Shaping a minibinder for a TonB C-terminal domain protein

The target is a TonB C-terminal domain-containing protein from Betaproteobacteria, possibly just one domain of it. Its site combines a helical surface with neighboring strands and loops.

Target sequence: MLRAIGRQLDEEAAQRDATSTAEPPPNSLPLSLSTARRVRLWGRTDPNAELVAYAEAWARKIQLNTAVDTVRDIAARPHTPPMVTVSVRSDGSVESVTFVVSSGVPEVDEAIRRIVENQRPYPAFPPALARDVDVMEIRRTWYFDAAVRLH

The starting design, a helical minibinder of 92 residues: RRRLRRRLRRLFRRLFRLLRRLRRADGKERKRIERQIRETYIDIYDALEEYGGDEAVRRADPQLRELFRQYFLGEISLEEFERRVKKVLKKL

In silico complex, binder last:
Amino acid sequence: MLRAIGRQLDEEAAQRDATSTAEPPPNSLPLSLSTARRVRLWGRTDPNAELVAYAEAWARKIQLNTAVDTVRDIAARPHTPPMVTVSVRSDGSVESVTFVVSSGVPEVDEAIRRIVENQRPYPAFPPALARDVDVMEIRRTWYFDAAVRLH
Amino acid sequence: RRRLRRRLRRLFRRLFRLLRRLRRADGKERKRIERQIRETYIDIYDALEEYGGDEAVRRADPQLRELFRQYFLGEISLEEFERRVKKVLKKL
């Protein structure tokens, strides 16, 4: 394993041994880490300006750094603009990439995963944001024409 | 709408200058210009989105999007791209 196939199997084998009686030991986990404080930013607006500022900078990095040849290859394939949630941890690492609406073309969806993967590392959350948020779910529709655009 | 049209003309002039420079650029200069082109392109679409409730903008948006696609896929020349963009902007 992990069936590195990177999936939600969530290491079932190891997980099975740990959860054979249902719940993990109370003091085996950091209580505030990664799973406790999630926020969703669907689209480009939110009352919390810190979320918006981070997500705009995050999306801008992808938009500016995706090579022309990569965009051209994707744009040349007929596809539905996919809606993608990228979950980003407070340290800037990517927790997951979820296709809420697939492009309908596996090669396009995989290229999007590669675009996200290839532009690591992402900035950590600013301290004010990291104080309250462990994971930000950034959901955007991806368009490919002269550049990649995340809306 | 008049402010948007002025802003778009400025952005497209910058875009066309960068595209002409790209033809002669190589190495690190080429990569720098390519990044500036992407930045200008994104700024154009941010401007269009700001006025996305306007009927003329909603009509222009898909036309510009298609012209961008055609140019960047090599289906039309830079000169034809510039000519057609100017036509679309006149209708704003």
């Amino acid at each position: 394993m992990l069936r590195a196939i990177g999936r939600q199997l969530d290491e079932e084998a190891a997980q099975r041994d740990a959860t054979s009686t249902a719940e993990p030991p109370p003091n085996s986990l950091p209580l505030s880490l990664s799973t406790a404080r999630r926020v969703r930013l669907w689209g480009r607006t939110d009352p919390n300006a810190e979320l918006v500022a981070y997500a705009e900078a995050w999306a801008r990095k992808i938009q500016l750094n995706t090579a022309v040849d990569t965009v051209r290859d994707i744009a040349a394939r007929p596809h539905t603009p996919p809606m993608v949630t990228v979950s980003v941890r407070s340290d800037g690492s990517v927790e997951s990439v979820t296709f809420v609406v697939s492009s309908g073309v596996p090669e396009v969806d995989e290229a999007i995963r590669r675009i996200v993967e290839n532009q690591r590392p992402y900035p950590a959350f600013p301290p004010a944001l990291a104080r309250d948020v462990d994971v930000m779910e950034i959901r955007r529709t991806w368009y490919f024409d002269a550049a990649v655009r995340l809306h | 709408r008049r402010r948007l049209r002025r802003r778009l003309r400025r952005l497209f002039r910058r875009l066309f200058r960068l595209l002409r420079r790209l033809r002669r650029a190589d190495g690190k200069e080429r990569k720098r210009i390519e990044r500036q082109i992407r930045e200008t392109y994104i700024d154009i679409y941010d401007a269009l989105e700001e006025y996305g409730g306007d009927e003329a903008v909603r009509r222009a948006d898909p036309q510009l999007r298609e012209l961008f696609r055609q140019y960047f896929l090599g289906e039309i020349s830079l000169e034809e791209f510039e000519r057609r963009v100017k036509k679309v902007l006149k209708k704003l």

Every structure and binding effect here is computed, not measured. Each round alters the baseline, the best binder so far.

Round 1 tries Tyr41→Ile + Leu92→Ile. Tyr41, on binder helix 2, hydrogen-bonds to target Asp145 and Arg149 and rests against Ala146 and Ala147; the binder's terminal Leu92 has no lasting target contact. Does this pair weaken the predicted hold?

Result: Yes, it weakens. No reliable pose emerges, but isoleucine cannot supply tyrosine's side-chain hydrogen bonds, a plausible cost.

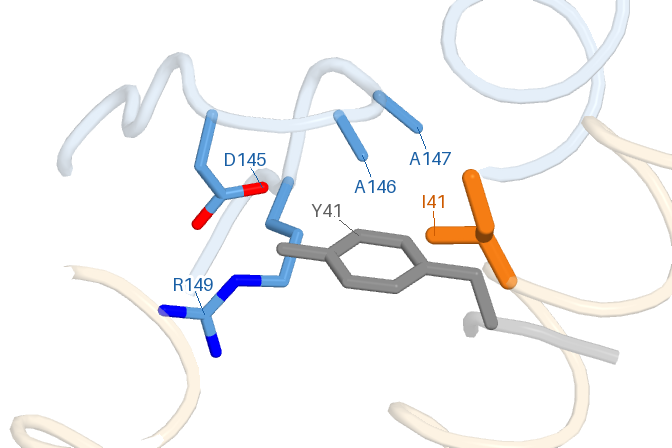
Tyr41→Ile beside target Asp145 and Arg149, with the old side chain gray, the new one orange and target residues blue. Here and below, any dashes link polar atoms that lie close in one sampled model; the description keeps to bonds found in a majority of the models.

Round 2 tries Tyr41→Leu + Ile42→Val, altering that tyrosine and its neighbor, which lies against target Gln63 and Leu64. Would this make a poorer binder?

Result: Yes, a poorer one is predicted, with no clear placement. Shrinking two adjacent side chains may leave the interface underfilled.

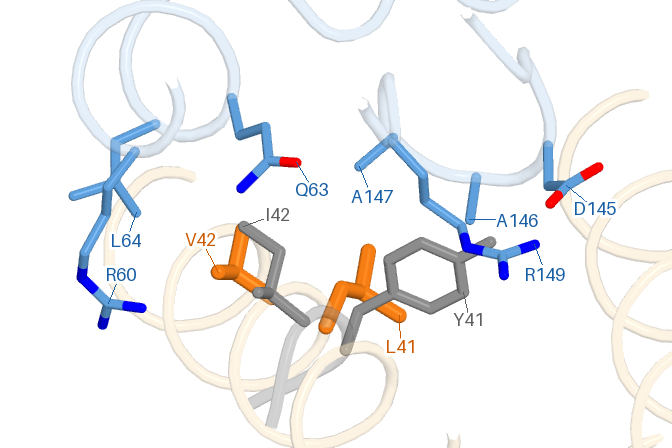
Tyr41→Leu + Ile42→Val near target Gln63, Leu64, Asp145 and Arg149.

Round 3 tries Arg35→Glu + Ile42→Met. On helix 2, Arg35 hydrogen-bonds to target Asn65, beside the patch Ile42 covers. Is binding better or worse?

Result: Worse, by prediction, and the pose is uncertain. The charge reversal may hurt, though the two effects cannot be separated.

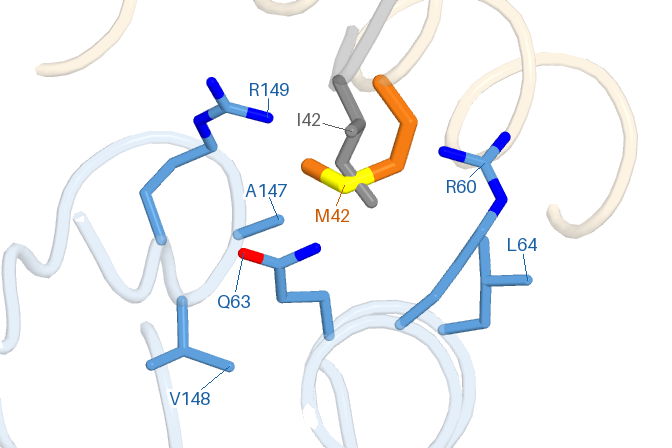
Ile42→Met near target Arg60, Gln63 and Leu64.

Round 4 tries Tyr41→Glu + Phe72→Ile. Phe72, on binder helix 3, touches target Ala146 as Tyr41 does, and its backbone hydrogen-bonds to target Arg72. Would this help or hurt?

Result: It hurts the modelled interaction, leaving no dependable pose. Losing two rings, or putting an acid near target Asp145, could be responsible.

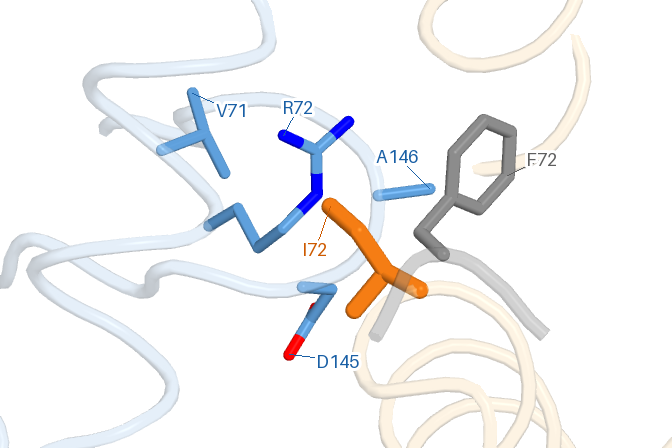
Phe72→Ile near target Val71, Arg72 and Ala146.

Round 5 tries Phe72→Trp + Leu73→Gln, at helix 3 positions touching target Ala146 and Ala76, respectively. Does this loosen the hold?

Result: No, the predicted hold is about the same, so the starting design stays. Trp72 still meets target Ala146, perhaps enough to compensate as its backbone hydrogen bond disappears, Gln73 loses steady contact, and Tyr41 drops its bond to target Arg149.

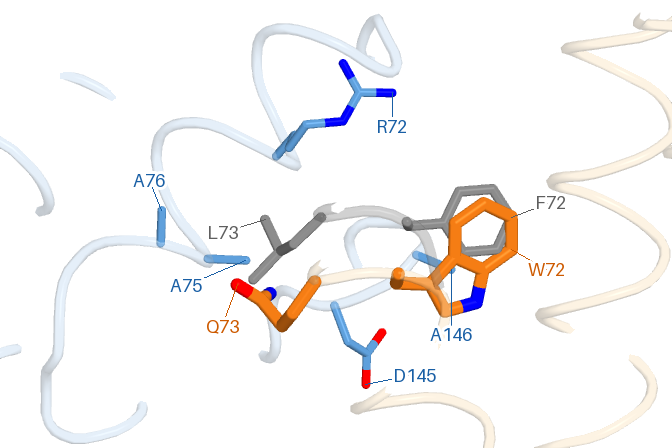
Phe72→Trp + Leu73→Gln near target Arg72, Ala76 and Ala146.

Round 6 tries Ile42→Gln + Tyr45→Trp. On helix 2, Ile42 covers target Gln63 and Leu64, while Tyr45 leans on target Arg149. Suppose both change: is the binder poorer?

Result: Yes, far poorer in the prediction, with its position unresolved. Polar glutamine may suit target Leu64 badly, or tryptophan may be too bulky.

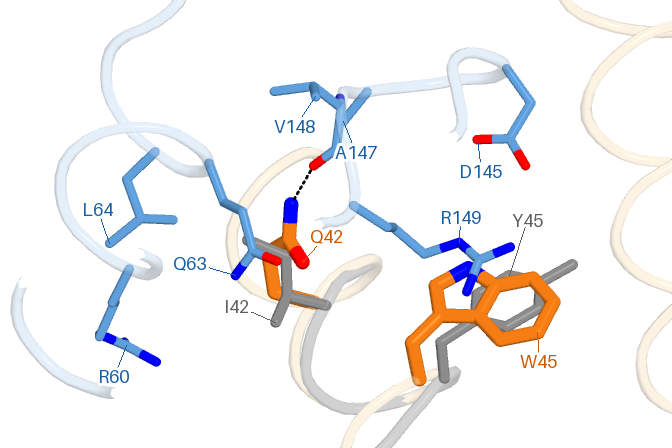
Ile42→Gln + Tyr45→Trp near target Gln63, Leu64 and Arg149.

Round 7 tries Arg69→Tyr + Phe72→Ile. On helix 3, Arg69 grazes target Asp145 and Phe72 meets target Ala146. Would the design bind better or worse?

Result: Worse, the computation suggests, without a trustworthy pose. As in round 4, isoleucine's branching near the backbone may fit position 72 poorly, but neither round tests it alone.

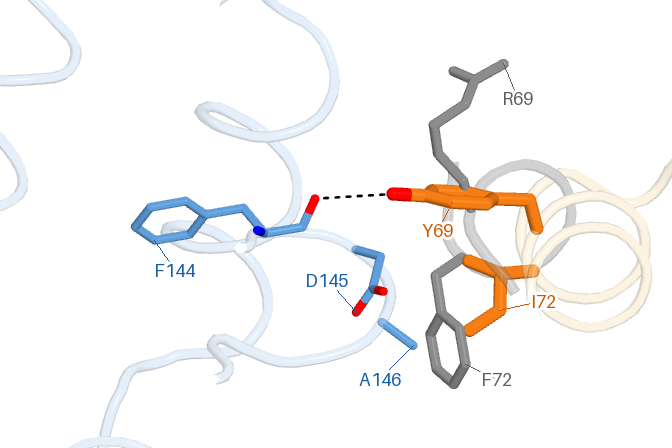
Arg69→Tyr + Phe72→Ile near target Phe144, Asp145 and Ala146.

Round 8 tries Tyr41→Leu + Leu64→Phe. Tyr41 links target Asp145 and Arg149; the binder's own Leu64, on helix 3, makes no consistent target contact. Does this help or hurt?

Result: It hurts predicted binding, and no convincing arrangement appears. Every replacement of Tyr41 so far has fared worse, which suggests its ring or hydroxyl matters.

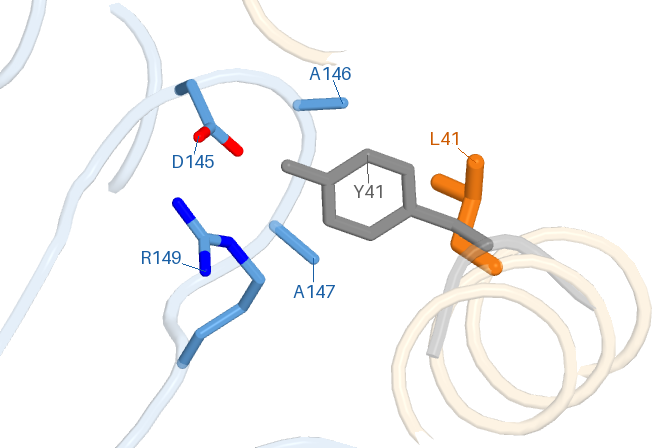
Tyr41→Leu near target Asp145, Ala146, Ala147 and Arg149.

Round 9 tries Ile42→Met + Phe72→Leu. Ile42 sits against target Gln63 and Leu64, and Phe72 against target Ala146. Does the pair reduce the binder's hold?

Result: No, the predicted hold becomes far firmer, and both changes enter the baseline. Met42 keeps the same partners, while Leu72 nestles against target Val71 and Arg72, retaining the backbone hydrogen bond. Binder Tyr45 and the backbone of Arg69 gain hydrogen bonds to target Asp145, and binder Arg65 meets target Arg149. Tyr41 loses both its hydrogen bonds and its contact with target Ala147.

Flexible methionine and compact leucine may let the two helices settle more snugly. Met42 also appeared in round 3's poorer design, so the accompanying change matters.

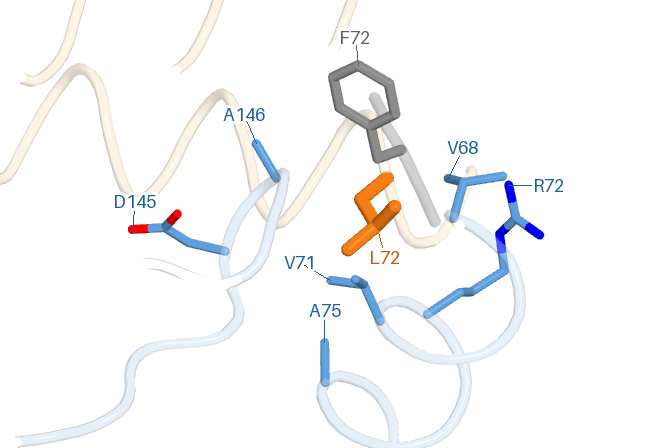
Phe72→Leu near target Val68, Val71, Arg72 and Ala75.

Round 10 tries Leu19→Tyr + Glu49→Tyr. Leu19, on helix 1, has no stable target contact, and Glu49, on helix 2, now rests on target His151. With both replaced, would the binder be poorer?

Result: No, a better one is predicted, and both changes carry forward. Tyr49 lies against target Arg44 and His151 and hydrogen-bonds to target Thr45, while Tyr19 only brushes target Ala146. Binder Tyr41 regains its bond to target Asp145 and contact with Ala147. Binder Tyr45 and Arg65 lose their polar links to Asp145, and Arg65 eases off target Arg149. Tyr49, offering a broad ring and a hydroxyl, seems the likelier contributor, though it is not tested alone.

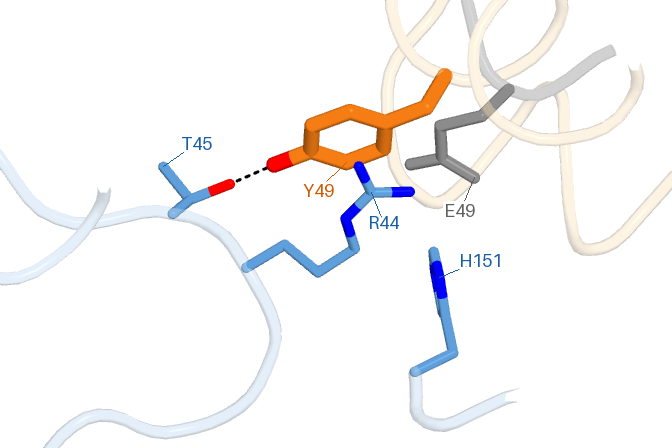
Glu49→Tyr near target Arg44, Thr45 and His151.

Round 11 tries Phe68→Met + Arg69→His. On helix 3, Phe68 covers target Asp145 and Ala146, while Arg69 skims target Ala75 and Asp145. Is binding better or worse afterward?

Result: Far worse, by prediction, with no settled pose. The target loop may need phenylalanine's flat face, although histidine could share the blame.

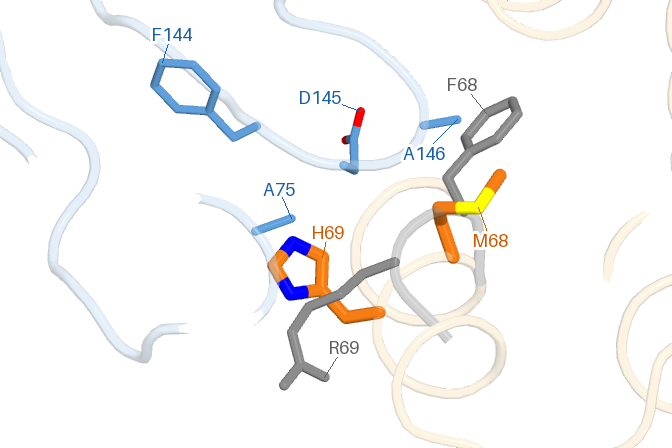
Phe68→Met + Arg69→His near target Ala75, Asp145 and Ala146.

Round 12 tries Glu39→Lys + Arg65→Gln. Glu39, on helix 2, touches target Leu64. Arg65, on helix 3, meets target Tyr143 and Asp145, close to the similarly charged Arg149. Would this help or hurt?

Result: It greatly hurts the modelled interaction, and placement becomes uncertain. Lysine may repel target Arg60, Glu39's salt-bridge partner in the starting design, and glutamine may sacrifice useful packing.

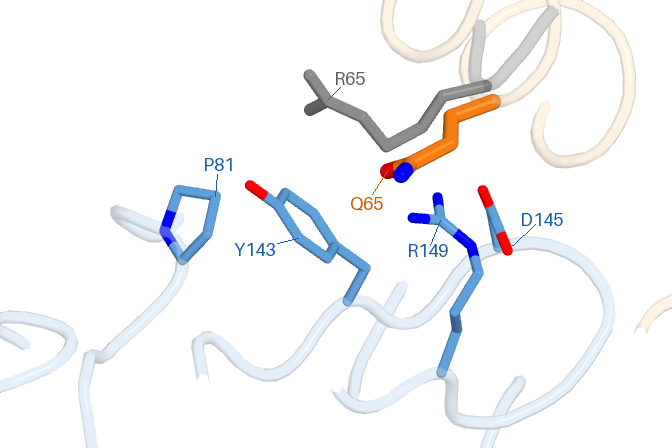
Arg65→Gln, overlaid on the baseline pose, near target Tyr143, Asp145 and Arg149.

Round 13 tries Tyr19→Ile + Phe68→Ile. Tyr19 just reaches target Ala146, while Phe68 presses on it and on Asp145. Does the hold weaken?

Result: Yes, the predicted hold drops sharply, without a credible pose. Removing Phe68 is the common thread with round 11, again suggesting its ring is useful.

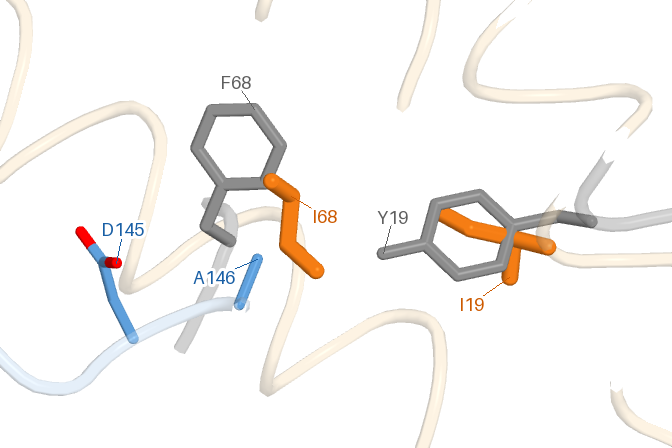
Tyr19→Ile + Phe68→Ile, overlaid on the baseline pose, near target Asp145 and Ala146.

Round 14 tries Tyr41→Phe + Arg69→Glu. In this baseline, Tyr41 hydrogen-bonds to target Asp145 and Arg149, and Arg69 lightly touches target Ala75 and Asp145. Suppose both change: would binding be poorer?

Result: Yes, it is expected to be far poorer, and the pose is unreliable. The missing hydroxyl or a new negative charge near target Asp145 could explain it.

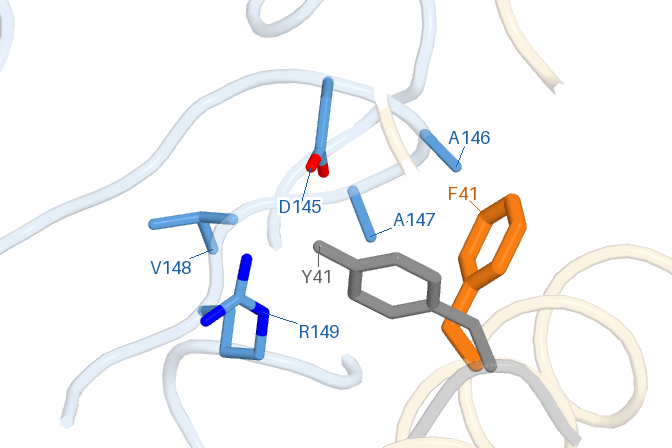
Tyr41→Phe, overlaid on the baseline pose, near target Asp145 and Arg149.

Round 15 tries Tyr45→Ala + Leu72→Trp. Tyr45 rests on target Arg149, and Leu72 on target Val71, Arg72 and Asp145. Will the design bind better or worse?

Result: Far worse, as computed, with no well-defined placement. Alanine probably leaves a gap. Tryptophan was tolerated in round 5, but it may fit less well than leucine here.

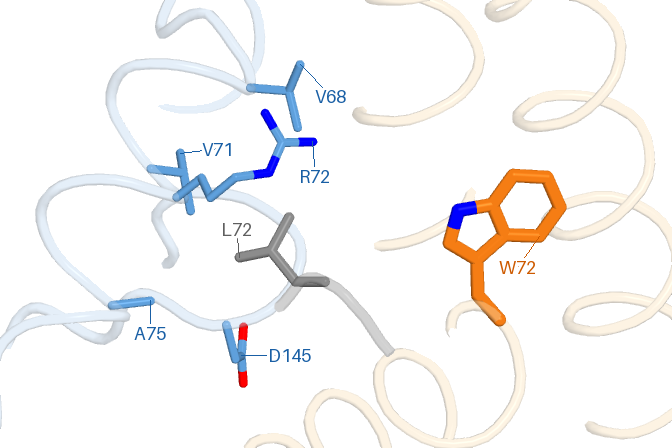
Leu72→Trp, overlaid on the baseline pose, near target Val71, Arg72 and Asp145.

The best design comes from round 10, carries Leu19→Tyr + Ile42→Met + Glu49→Tyr + Phe72→Leu, and has a confidently modelled interface with far better predicted binding than the start.

Final sequence: RRRLRRRLRRLFRRLFRLYRRLRRADGKERKRIERQIRETYMDIYDALYEYGGDEAVRRADPQLRELFRQYLLGEISLEEFERRVKKVLKKL

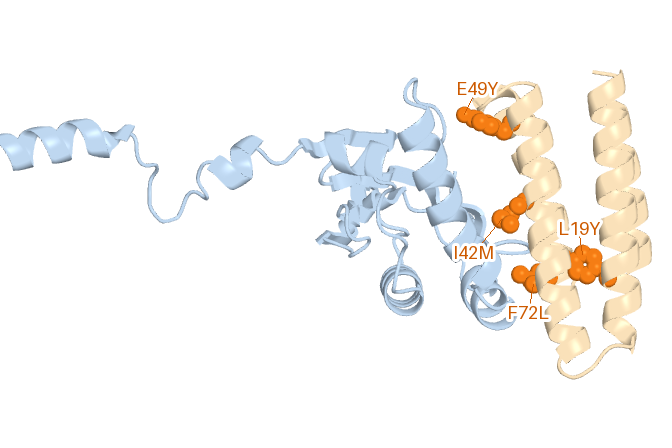
The final complex, with the target pale blue, the binder pale orange and changed side chains as orange spheres.

The predictions favor an interface carried by binder helices 2 and 3. They prefer aromatic rings along the target's loops and strands: Tyr41 bonding to target Asp145 and Arg149, Tyr45 against Arg149, Phe68 over Asp145 and Ala146, and Tyr49 at target Arg44, Thr45 and His151. On the target's helical surface they favor nonpolar chains unbranched near the backbone: Met42 against target Arg60, Gln63 and Leu64, and Leu72 against target Val71 and Arg72. Around these, binder Arg35 and Arg38 supply hydrogen bonds, while binder Asp46 and Asp61 pair with target Arg44 and Arg149, respectively.

The predictions argue against replacing the binder's Tyr41, stripping the rings from positions 45 or 68, placing valine or glutamine at 42 or isoleucine at 72, and reversing the charges at 35, 39 or 69. Because all changes came in pairs, each single-position preference remains an inference.